How does a binder grip a sheet whose greasy side chains lie among polar and charged ones? That is the problem posed by this cation:proton antiporter regulatory subunit from Paenibacillaceae, where isoleucines and valines on the strands are bordered by arginine, hydroxyl groups and acids. The binder is a nanobody, numbered sequentially rather than by an antibody scheme. Nothing here is measured: all structures and outcomes come from structure prediction.

Target sequence: MEIKVGESSHARGKTIANLQLWQQTGATIIALRRGTEISISPGPHVILREDDILVVVGDEQVQRRTDLFINQAAET

Starting nanobody: QVQLQESGGGLVQAGGSLRLSCAASGSTSRILYMGWYRQAPGKEREFVAGISRNGITHYADSVKGRFTISRDNDTVYLQMNSLKPEDTAVYYCAAYALDEDNPLSVTRYWGQGTQVTVSS

The two are predicted to dock like this:
Amino acid sequence: MEIKVGESSHARGKTIANLQLWQQTGATIIALRRGTEISISPGPHVILREDDILVVVGDEQVQRRTDLFINQAAET
Amino acid sequence: QVQLQESGGGLVQAGGSLRLSCAASGSTSRILYMGWYRQAPGKEREFVAGISRNGITHYADSVKGRFTISRDNDTVYLQMNSLKPEDTAVYYCAAYALDEDNPLSVTRYWGQGTQVTVSS
């Protein structure tokens, strides 16, 4: 499943580690697509940007939770 | 292209163990992640366990502590201990690989499945 980091996403500017995606949703990121490039097994220090595409693994419920989590509006 | 062949399914009594194997062939150097899904009659296919190219493992909560995924080259194993009747399903191997024609795309490949039946 592919999940886009939206324009208003709170995930923008966070590292993969800081999202804690596994703990929050149970999803596993296996690749990051950015424009015309794809990063395999992106490291924990990679910073997410608007329009990044996360390739995730998980069942349908995990994927829905991940999409909602990633695309929540930014809050601090 | 990637082909997946599952083996190791069968009938076992509750509390027993089985080990499933999934051998990948073809363009296996492009595989990023391999894992297992299962589907019981009348239910959606659900994620069971997976392992990344660099050895990081993930498990569904329903199997954590009972199932262990491991990898040896292009073959992935699922050790299933303390089996319950609720584990009865067709188990499908899955592989996620970079597409040969579109290297920005990840394609998921499925095996044909292997039946696991746990009797009480």
């Amino acid at each position: 499943m592919e999940i886009k980091v939206g324009e208003s996403s709170h995930a923008r500017g966070k590292t993969i580690a800081n999202l804690q995606l596994w703990q929050q949703t149970g999803a596993t990121i296996i690749a990051l697509r950015r424009g015309t490039e794809i990063s395999i097994s992106p490291g924990p220090h990679v910073i997410l940007r608007e329009d990044d595409i996360l390739v995730v693994v998980g069942d349908e419920q995990v994927q829905r939770r991940t999409d909602l989590f990633i695309n929540q509006a930014a809050e601090t | 292209q990637v082909q997946l062949q599952e083996s190791g399914g069968g009938l076992v009594q509750a509390g027993g163990s089985l080990r499933l194997s999934c051998a990948a062939s073809g363009s296996t150097s492009r595989i990023l992640y391999m894992g297992w899904y299962r589907q019981a009659p009348g239910k959606e296919r659900e994620f069971v366990a997976g392992i990344s190219r660099n050895g990081i493992t993930h498990y569904a909560d329903s199997v954590k502590g009972r199932f262990t995924i491991s990898r040896d080259n292009d073959t992935v194993y699922l050790q299933m201990n303390s089996l319950k009747p609720e584990d009865t399903a067709v188990y499908y191997c899955a592989a996620y690989a970079l597409d040969e024609d579109n290297p920005l795309s990840v394609t998921r490949y499925w095996g044909q499945g292997t039946q696991v039946t746990v009797s009480s």

At the outset, the binder's Y33 and Y96 rest on the target's I30 and V57, and its L104 lies along the target's R33 and T36 to I38. Every replacement is made in the binder, on the running best.

## Round 1: position 58

What does H58->R do in CDR2? The prediction is about level, so the starting design remains the running best. Histidine touches the target's T28, and the longer arginine also reaches the target's W22. Arginine can lie favorably against an aromatic ring, but here the added contact brings no evident gain.

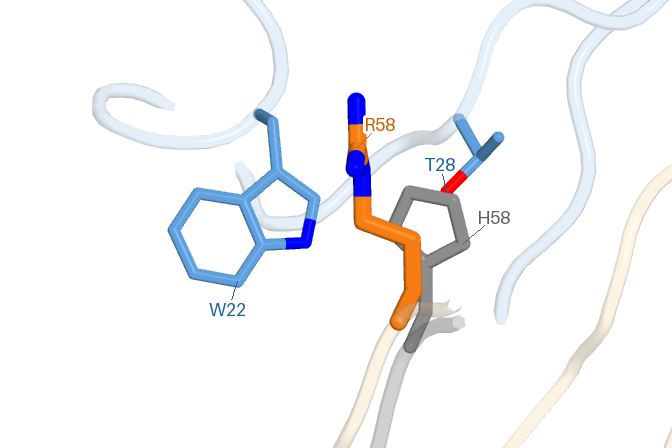
H58->R beside the target's W22 and T28, with the old side chain gray, the new one orange and target residues blue. Throughout, dashed lines are the polar contacts of just the one model drawn; the text counts only contacts that most of the models share.

## Round 2: positions 33 and 104

How does the binder fare with Y33->R in CDR1 and L104->F in CDR3? It is predicted to bind more weakly, and both are dropped. The variant cannot be placed reliably, so its contacts are unknown. Putting a charge where tyrosine covers the target's I30 and V57 could be costly, as could a rigid ring in place of leucine.

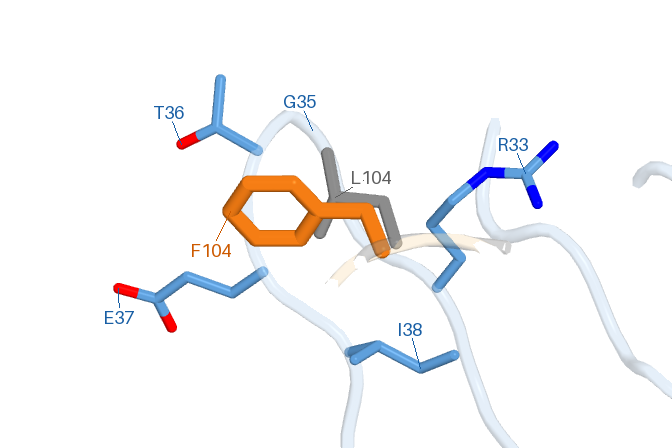
L104->F, overlaid on the earlier pose, with the target's R33 and G35 to I38.

## Round 3: positions 59 and 105

What follows from Y59->V in CDR2 together with S105->Y in CDR3? The modelled interface improves greatly, making this the running best. Position 59 only grazes the target's W22 with either side chain. Serine 105 has no steady partner, whereas tyrosine lies against the target's R33, plausibly offering its ring to the positive charge.

Elsewhere, the binder's Y37 meets the target's D59 and its F47 gains a backbone hydrogen bond to that residue, while its L98 leaves the target's I38. Tyrosine is the easier explanation, but neither replacement is tested alone.

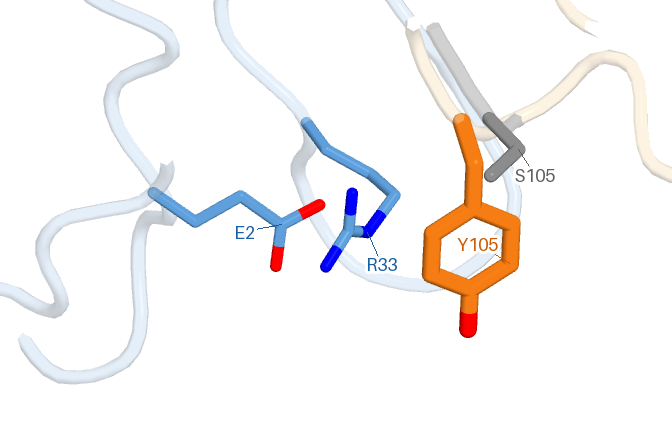
S105->Y with the target's E2 and R33.

## Round 4: position 104

What happens with L104->S? The variant comes out far behind in the prediction and is set aside. Serine keeps the backbone hydrogen bond to the target's R33, touches that residue and bonds to the backbone of T36, but loses leucine's packing along T36, E37 and I38. The binder's L98 regains the target's I38, and its F47 loses the bond to D59. A new hydrogen bond apparently cannot make up for the lost nonpolar cover.

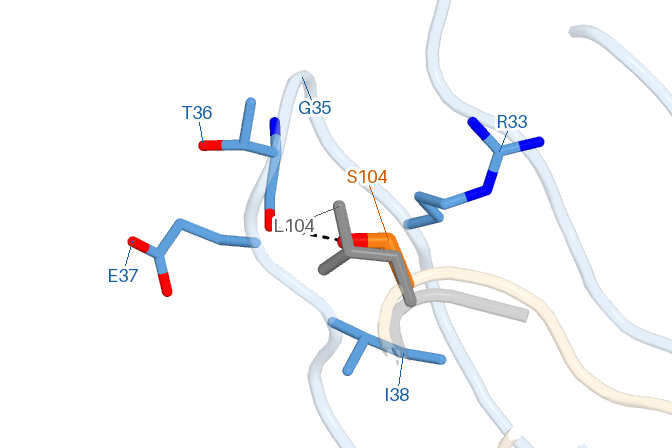
L104->S with the target's R33 and G35 to I38.

## Round 5: position 104

And with L104->P? Much weaker binding is predicted, so leucine stays. No dependable binding mode emerges. Proline lacks both leucine's reach and an amide hydrogen, and its restricted backbone might disturb the bond to the target's R33.

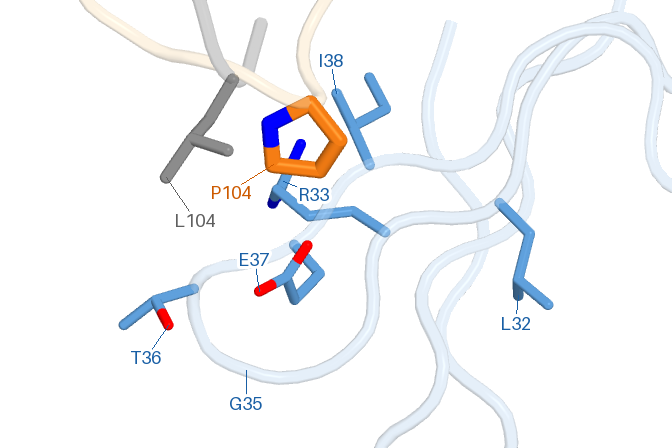
L104->P, overlaid on the earlier pose, with the target's L32, R33 and G35 to I38.

## Round 6: CDR1 and CDR3

What is the effect of combining L32->F, Y33->Q, L104->F and Y105->W? The set is expected to hurt badly and is not kept. The model finds no settled placement. Glutamine removes the ring covering the target's T28, I30 and V57, while the other replacements add bulk beside its I40, I38 and R33. Their effects cannot be separated.

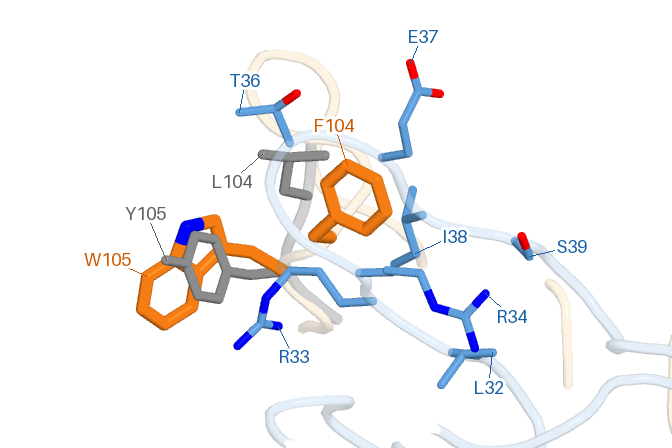
L104->F and Y105->W, overlaid on the earlier pose, with the target's L32 to R34 and T36 to S39.

## Round 7: position 54

What does N54->E change in CDR2? This design is predicted to bind more tightly and becomes the running best. Asparagine has no lasting contact, whereas glutamate hydrogen-bonds to S41 in a target loop. Its extra carbon probably brings a good acceptor within reach of the serine.

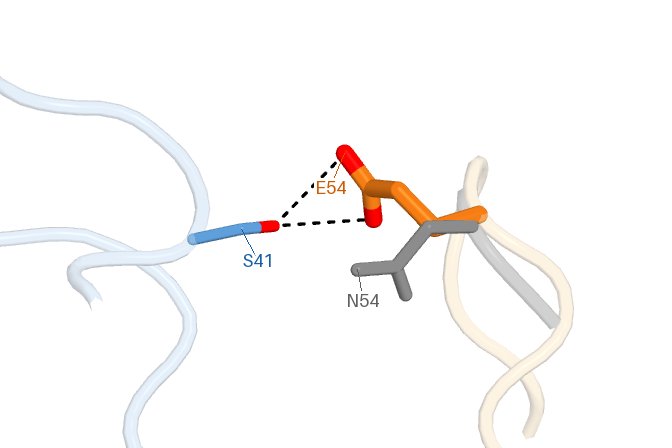
N54->E with the target's S41.

## Round 8: position 58

How does H58->K compare with the running best? The modelled interface deteriorates sharply, and histidine is retained. Both side chains touch the target's W22 and T28, so the contacts do not explain the drop.

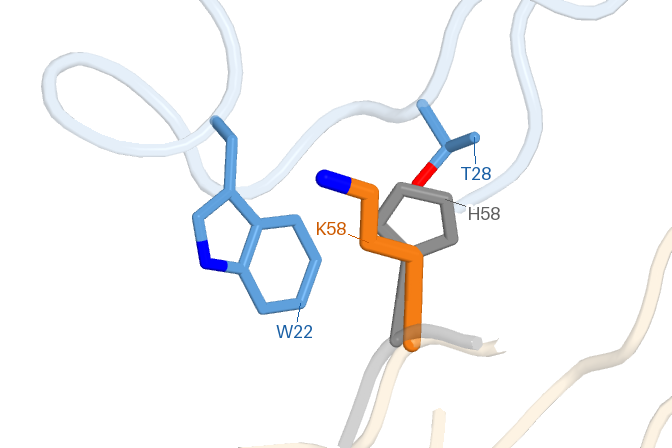
H58->K with the target's W22 and T28.

## Round 9: positions 33 and 58

What if Y33->F accompanies H58->K? The pair is predicted to make little difference, and the running best stands. Phenylalanine keeps the target's I30 and V57 but loses T28, while lysine touches W22 and T28 as histidine does. Since only Y33->F separates this variant from round 8, it appears to offset lysine's cost. The tyrosine hydroxyl seems dispensable, though the contacts do not reveal why removing it helps here.

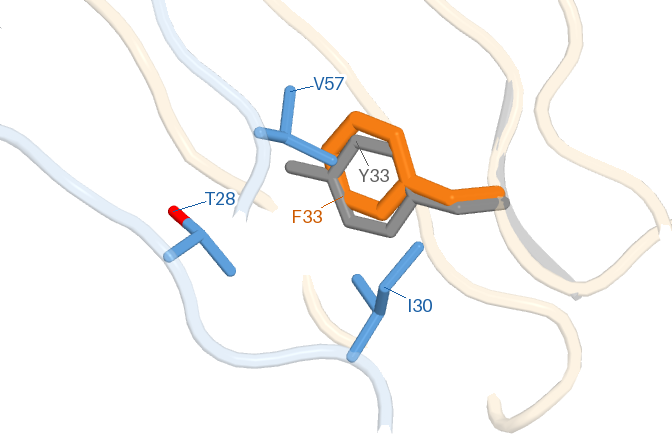
Y33->F with the target's T28, I30 and V57.

## Round 10: CDR1 and CDR3

Where do Y33->N, Y96->T, L104->W and R108->P leave the design? It falls far behind in the prediction, and none is carried forward. Its position on the target is unresolved. Small polar groups replace both rings over the target's I30 and V57, which may leave that patch poorly covered. Tryptophan also adds bulk at 104, and proline constrains a position that only brushes the target's G58.

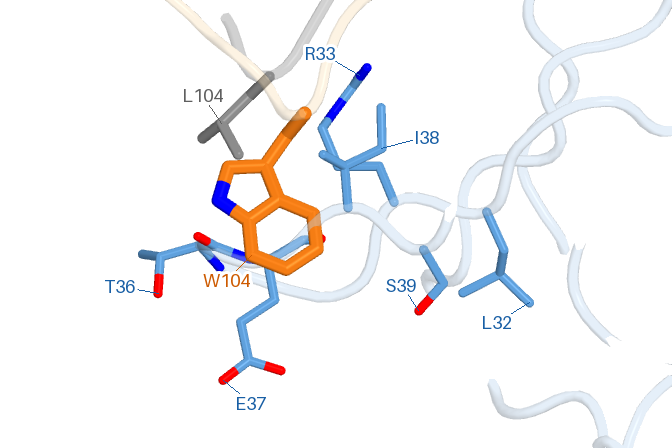
L104->W, overlaid on the earlier pose, with the target's L32, R33 and T36 to S39.

## Round 11: CDR1 and CDR2

What comes of L32->I, Y33->F, S52->H and H58->K together? They are expected to help, and all four enter the running best. Isoleucine keeps the target's I40 and adds I30. Serine 52 has no steady contact, but histidine hydrogen-bonds to the target's T28 and presses against T28 and I30. Positions 33 and 58 keep their partners, and the binder's F47 gains contact with the target's G58.

Comparison with round 9 points to L32->I, S52->H or both, perhaps because they enclose the target's I30 more fully.

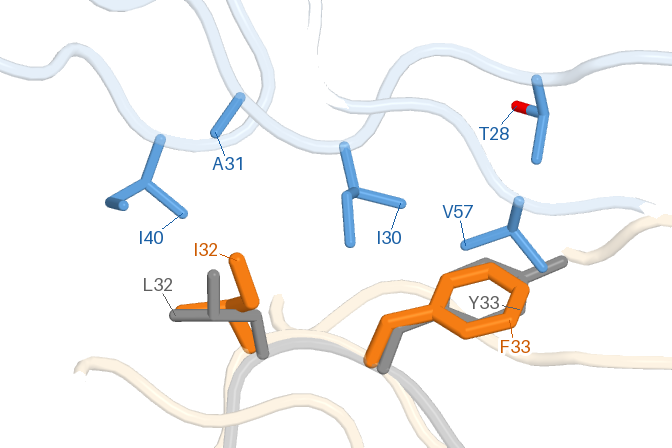
Y33->F and L32->I with the target's T28, I30, A31, I40 and V57.

## Round 12: position 104

What does L104->F do on its own? It is predicted to weaken binding greatly and is discarded. Phenylalanine keeps the backbone bond to the target's R33 and lies against R33, T36 and E37, but loses I38, as serine does in round 4. Being hydrophobic is seemingly not enough, and leucine's branched shape may matter.

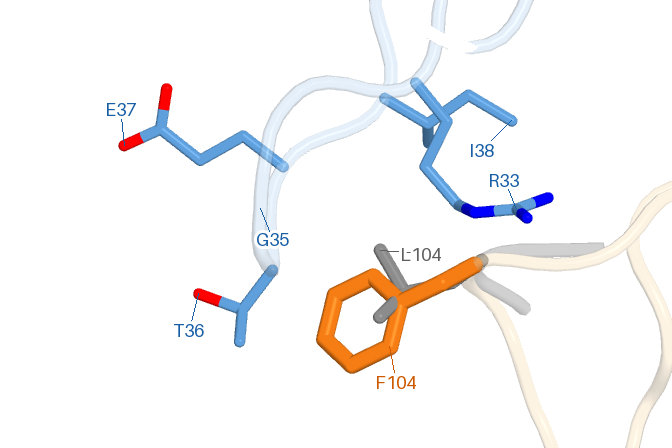
L104->F with the target's R33 and G35 to I38.

## Round 13: CDR1 and CDR3

How do F33->V, Y96->V, L104->T and V106->L perform? The modelled interface deteriorates severely, leaving the running best unchanged. No trustworthy arrangement is found. Valines are nonpolar but may be too short to cover the target's I30 and V57 as the rings do. Threonine also shortens 104 and leucine enlarges the contact at the target's V55, so the cause stays open.

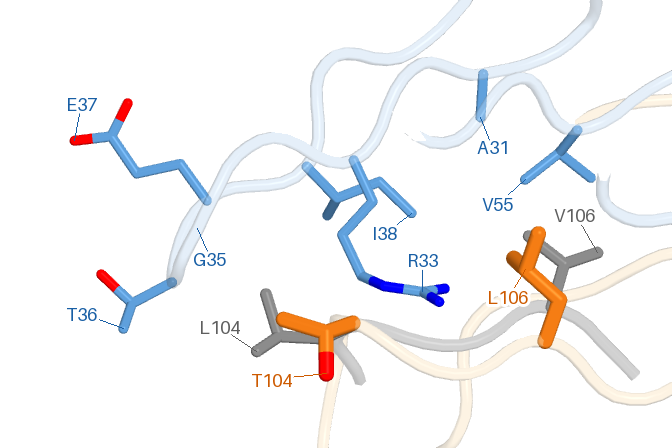
L104->T and V106->L, overlaid on the earlier pose, with the target's A31, R33, G35 to I38 and V55.

## Round 14: CDR1 and CDR3

What about F33->M, Y96->S, L98->V and L104->D? The design is expected to bind far more weakly and is not adopted. Its docking is too uncertain to show contacts. Both rings over the target's I30 and V57 disappear, the side chain touching its I40 shrinks, and aspartate puts an acid near its E37. Any of these could contribute.

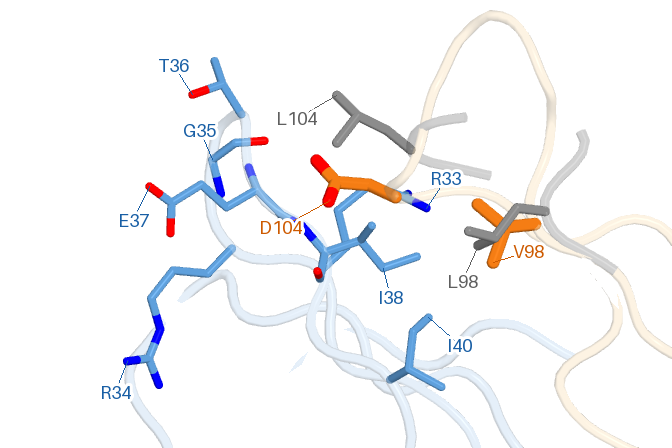
L104->D and L98->V, overlaid on the earlier pose, with the target's R33 to I38 and I40.

## Round 15: CDR1 and CDR3

What results from F33->L, L98->Y, Y105->R and R108->L? This combination comes out well behind in the prediction, by a large margin, and is dropped. The model cannot seat it with confidence, even with L104 intact. Arginine at 105 might repel the target's R33, leucine at 33 gives up a ring, and tyrosine at 98 could crowd the target's I40. Arginine 108 only skims the target's Q63.

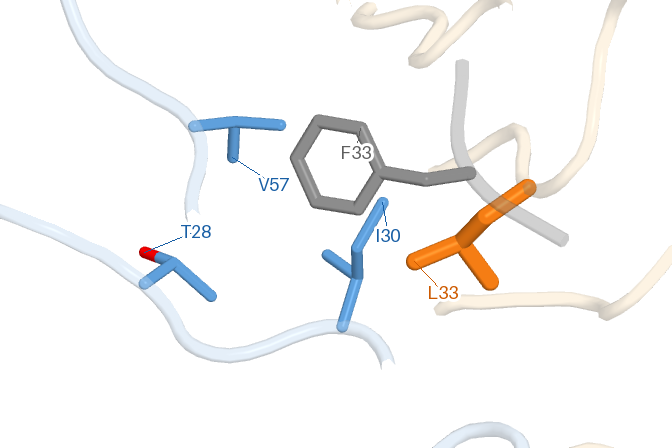
F33->L, overlaid on the earlier pose, with the target's T28, I30 and V57.

## Round 16: CDR2 and CDR3

How does the binder respond to E54->R, Y96->F, L104->F and R108->L? Predicted binding is much weaker, and the running best holds. The variant's placement is again uncertain. L104->F is costly alone in round 12 and could suffice here, while arginine removes the acceptor for the target's S41. Little can be concluded about positions 96 and 108.

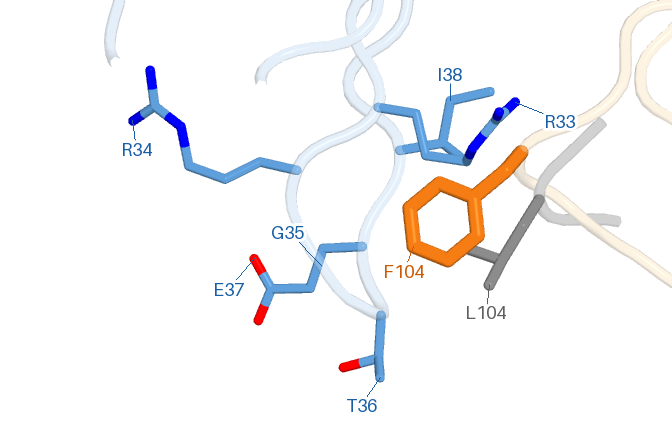
L104->F, overlaid on the earlier pose, with the target's R33 to I38.

## The resulting design

The best design overall comes from round 11 and carries L32->I, Y33->F, S52->H, N54->E, H58->K, Y59->V and S105->Y. It is predicted to bind much more tightly than the start, with moderate confidence in the modelled interface.

Final nanobody: QVQLQESGGGLVQAGGSLRLSCAASGSTSRIIFMGWYRQAPGKEREFVAGIHREGITKVADSVKGRFTISRDNDTVYLQMNSLKPEDTAVYYCAAYALDEDNPLYVTRYWGQGTQVTVSS

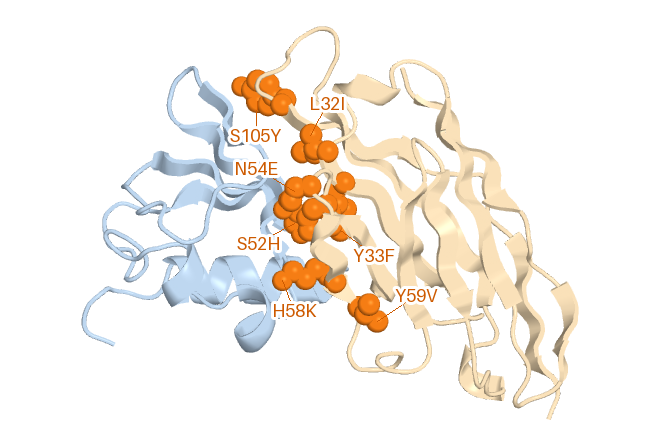
The final complex, with the target pale blue, the binder pale orange and side chains that differ from the start as orange spheres.

The predictions favor broad cover over the target's I30 and V57, supplied by rings at binder positions 33 and 96, with I32 and H52 alongside and framework F47 on V57. The binder's I32 and L98 cover the target's I40, and its V106 meets V55. Leucine is the preferred residue among those tried at 104, combining a backbone bond to the target's R33 with packing that extends to I38.

At the polar margins, the favored design sets Y105 against the target's R33, a hydrogen-bonding ring at 52 by T28, and glutamate at 54 by S41. Lysine at 58, beside the target's W22, fares acceptably only in variants that also carry F33. The binder's E44 remains near the like-charged target E60, and no round tests changing it.

The predictions argue most directly against serine, proline or phenylalanine at 104. They also discourage removing the rings at 33 and 96 or facing the target's R33 with another arginine, although that evidence comes only from combined replacements.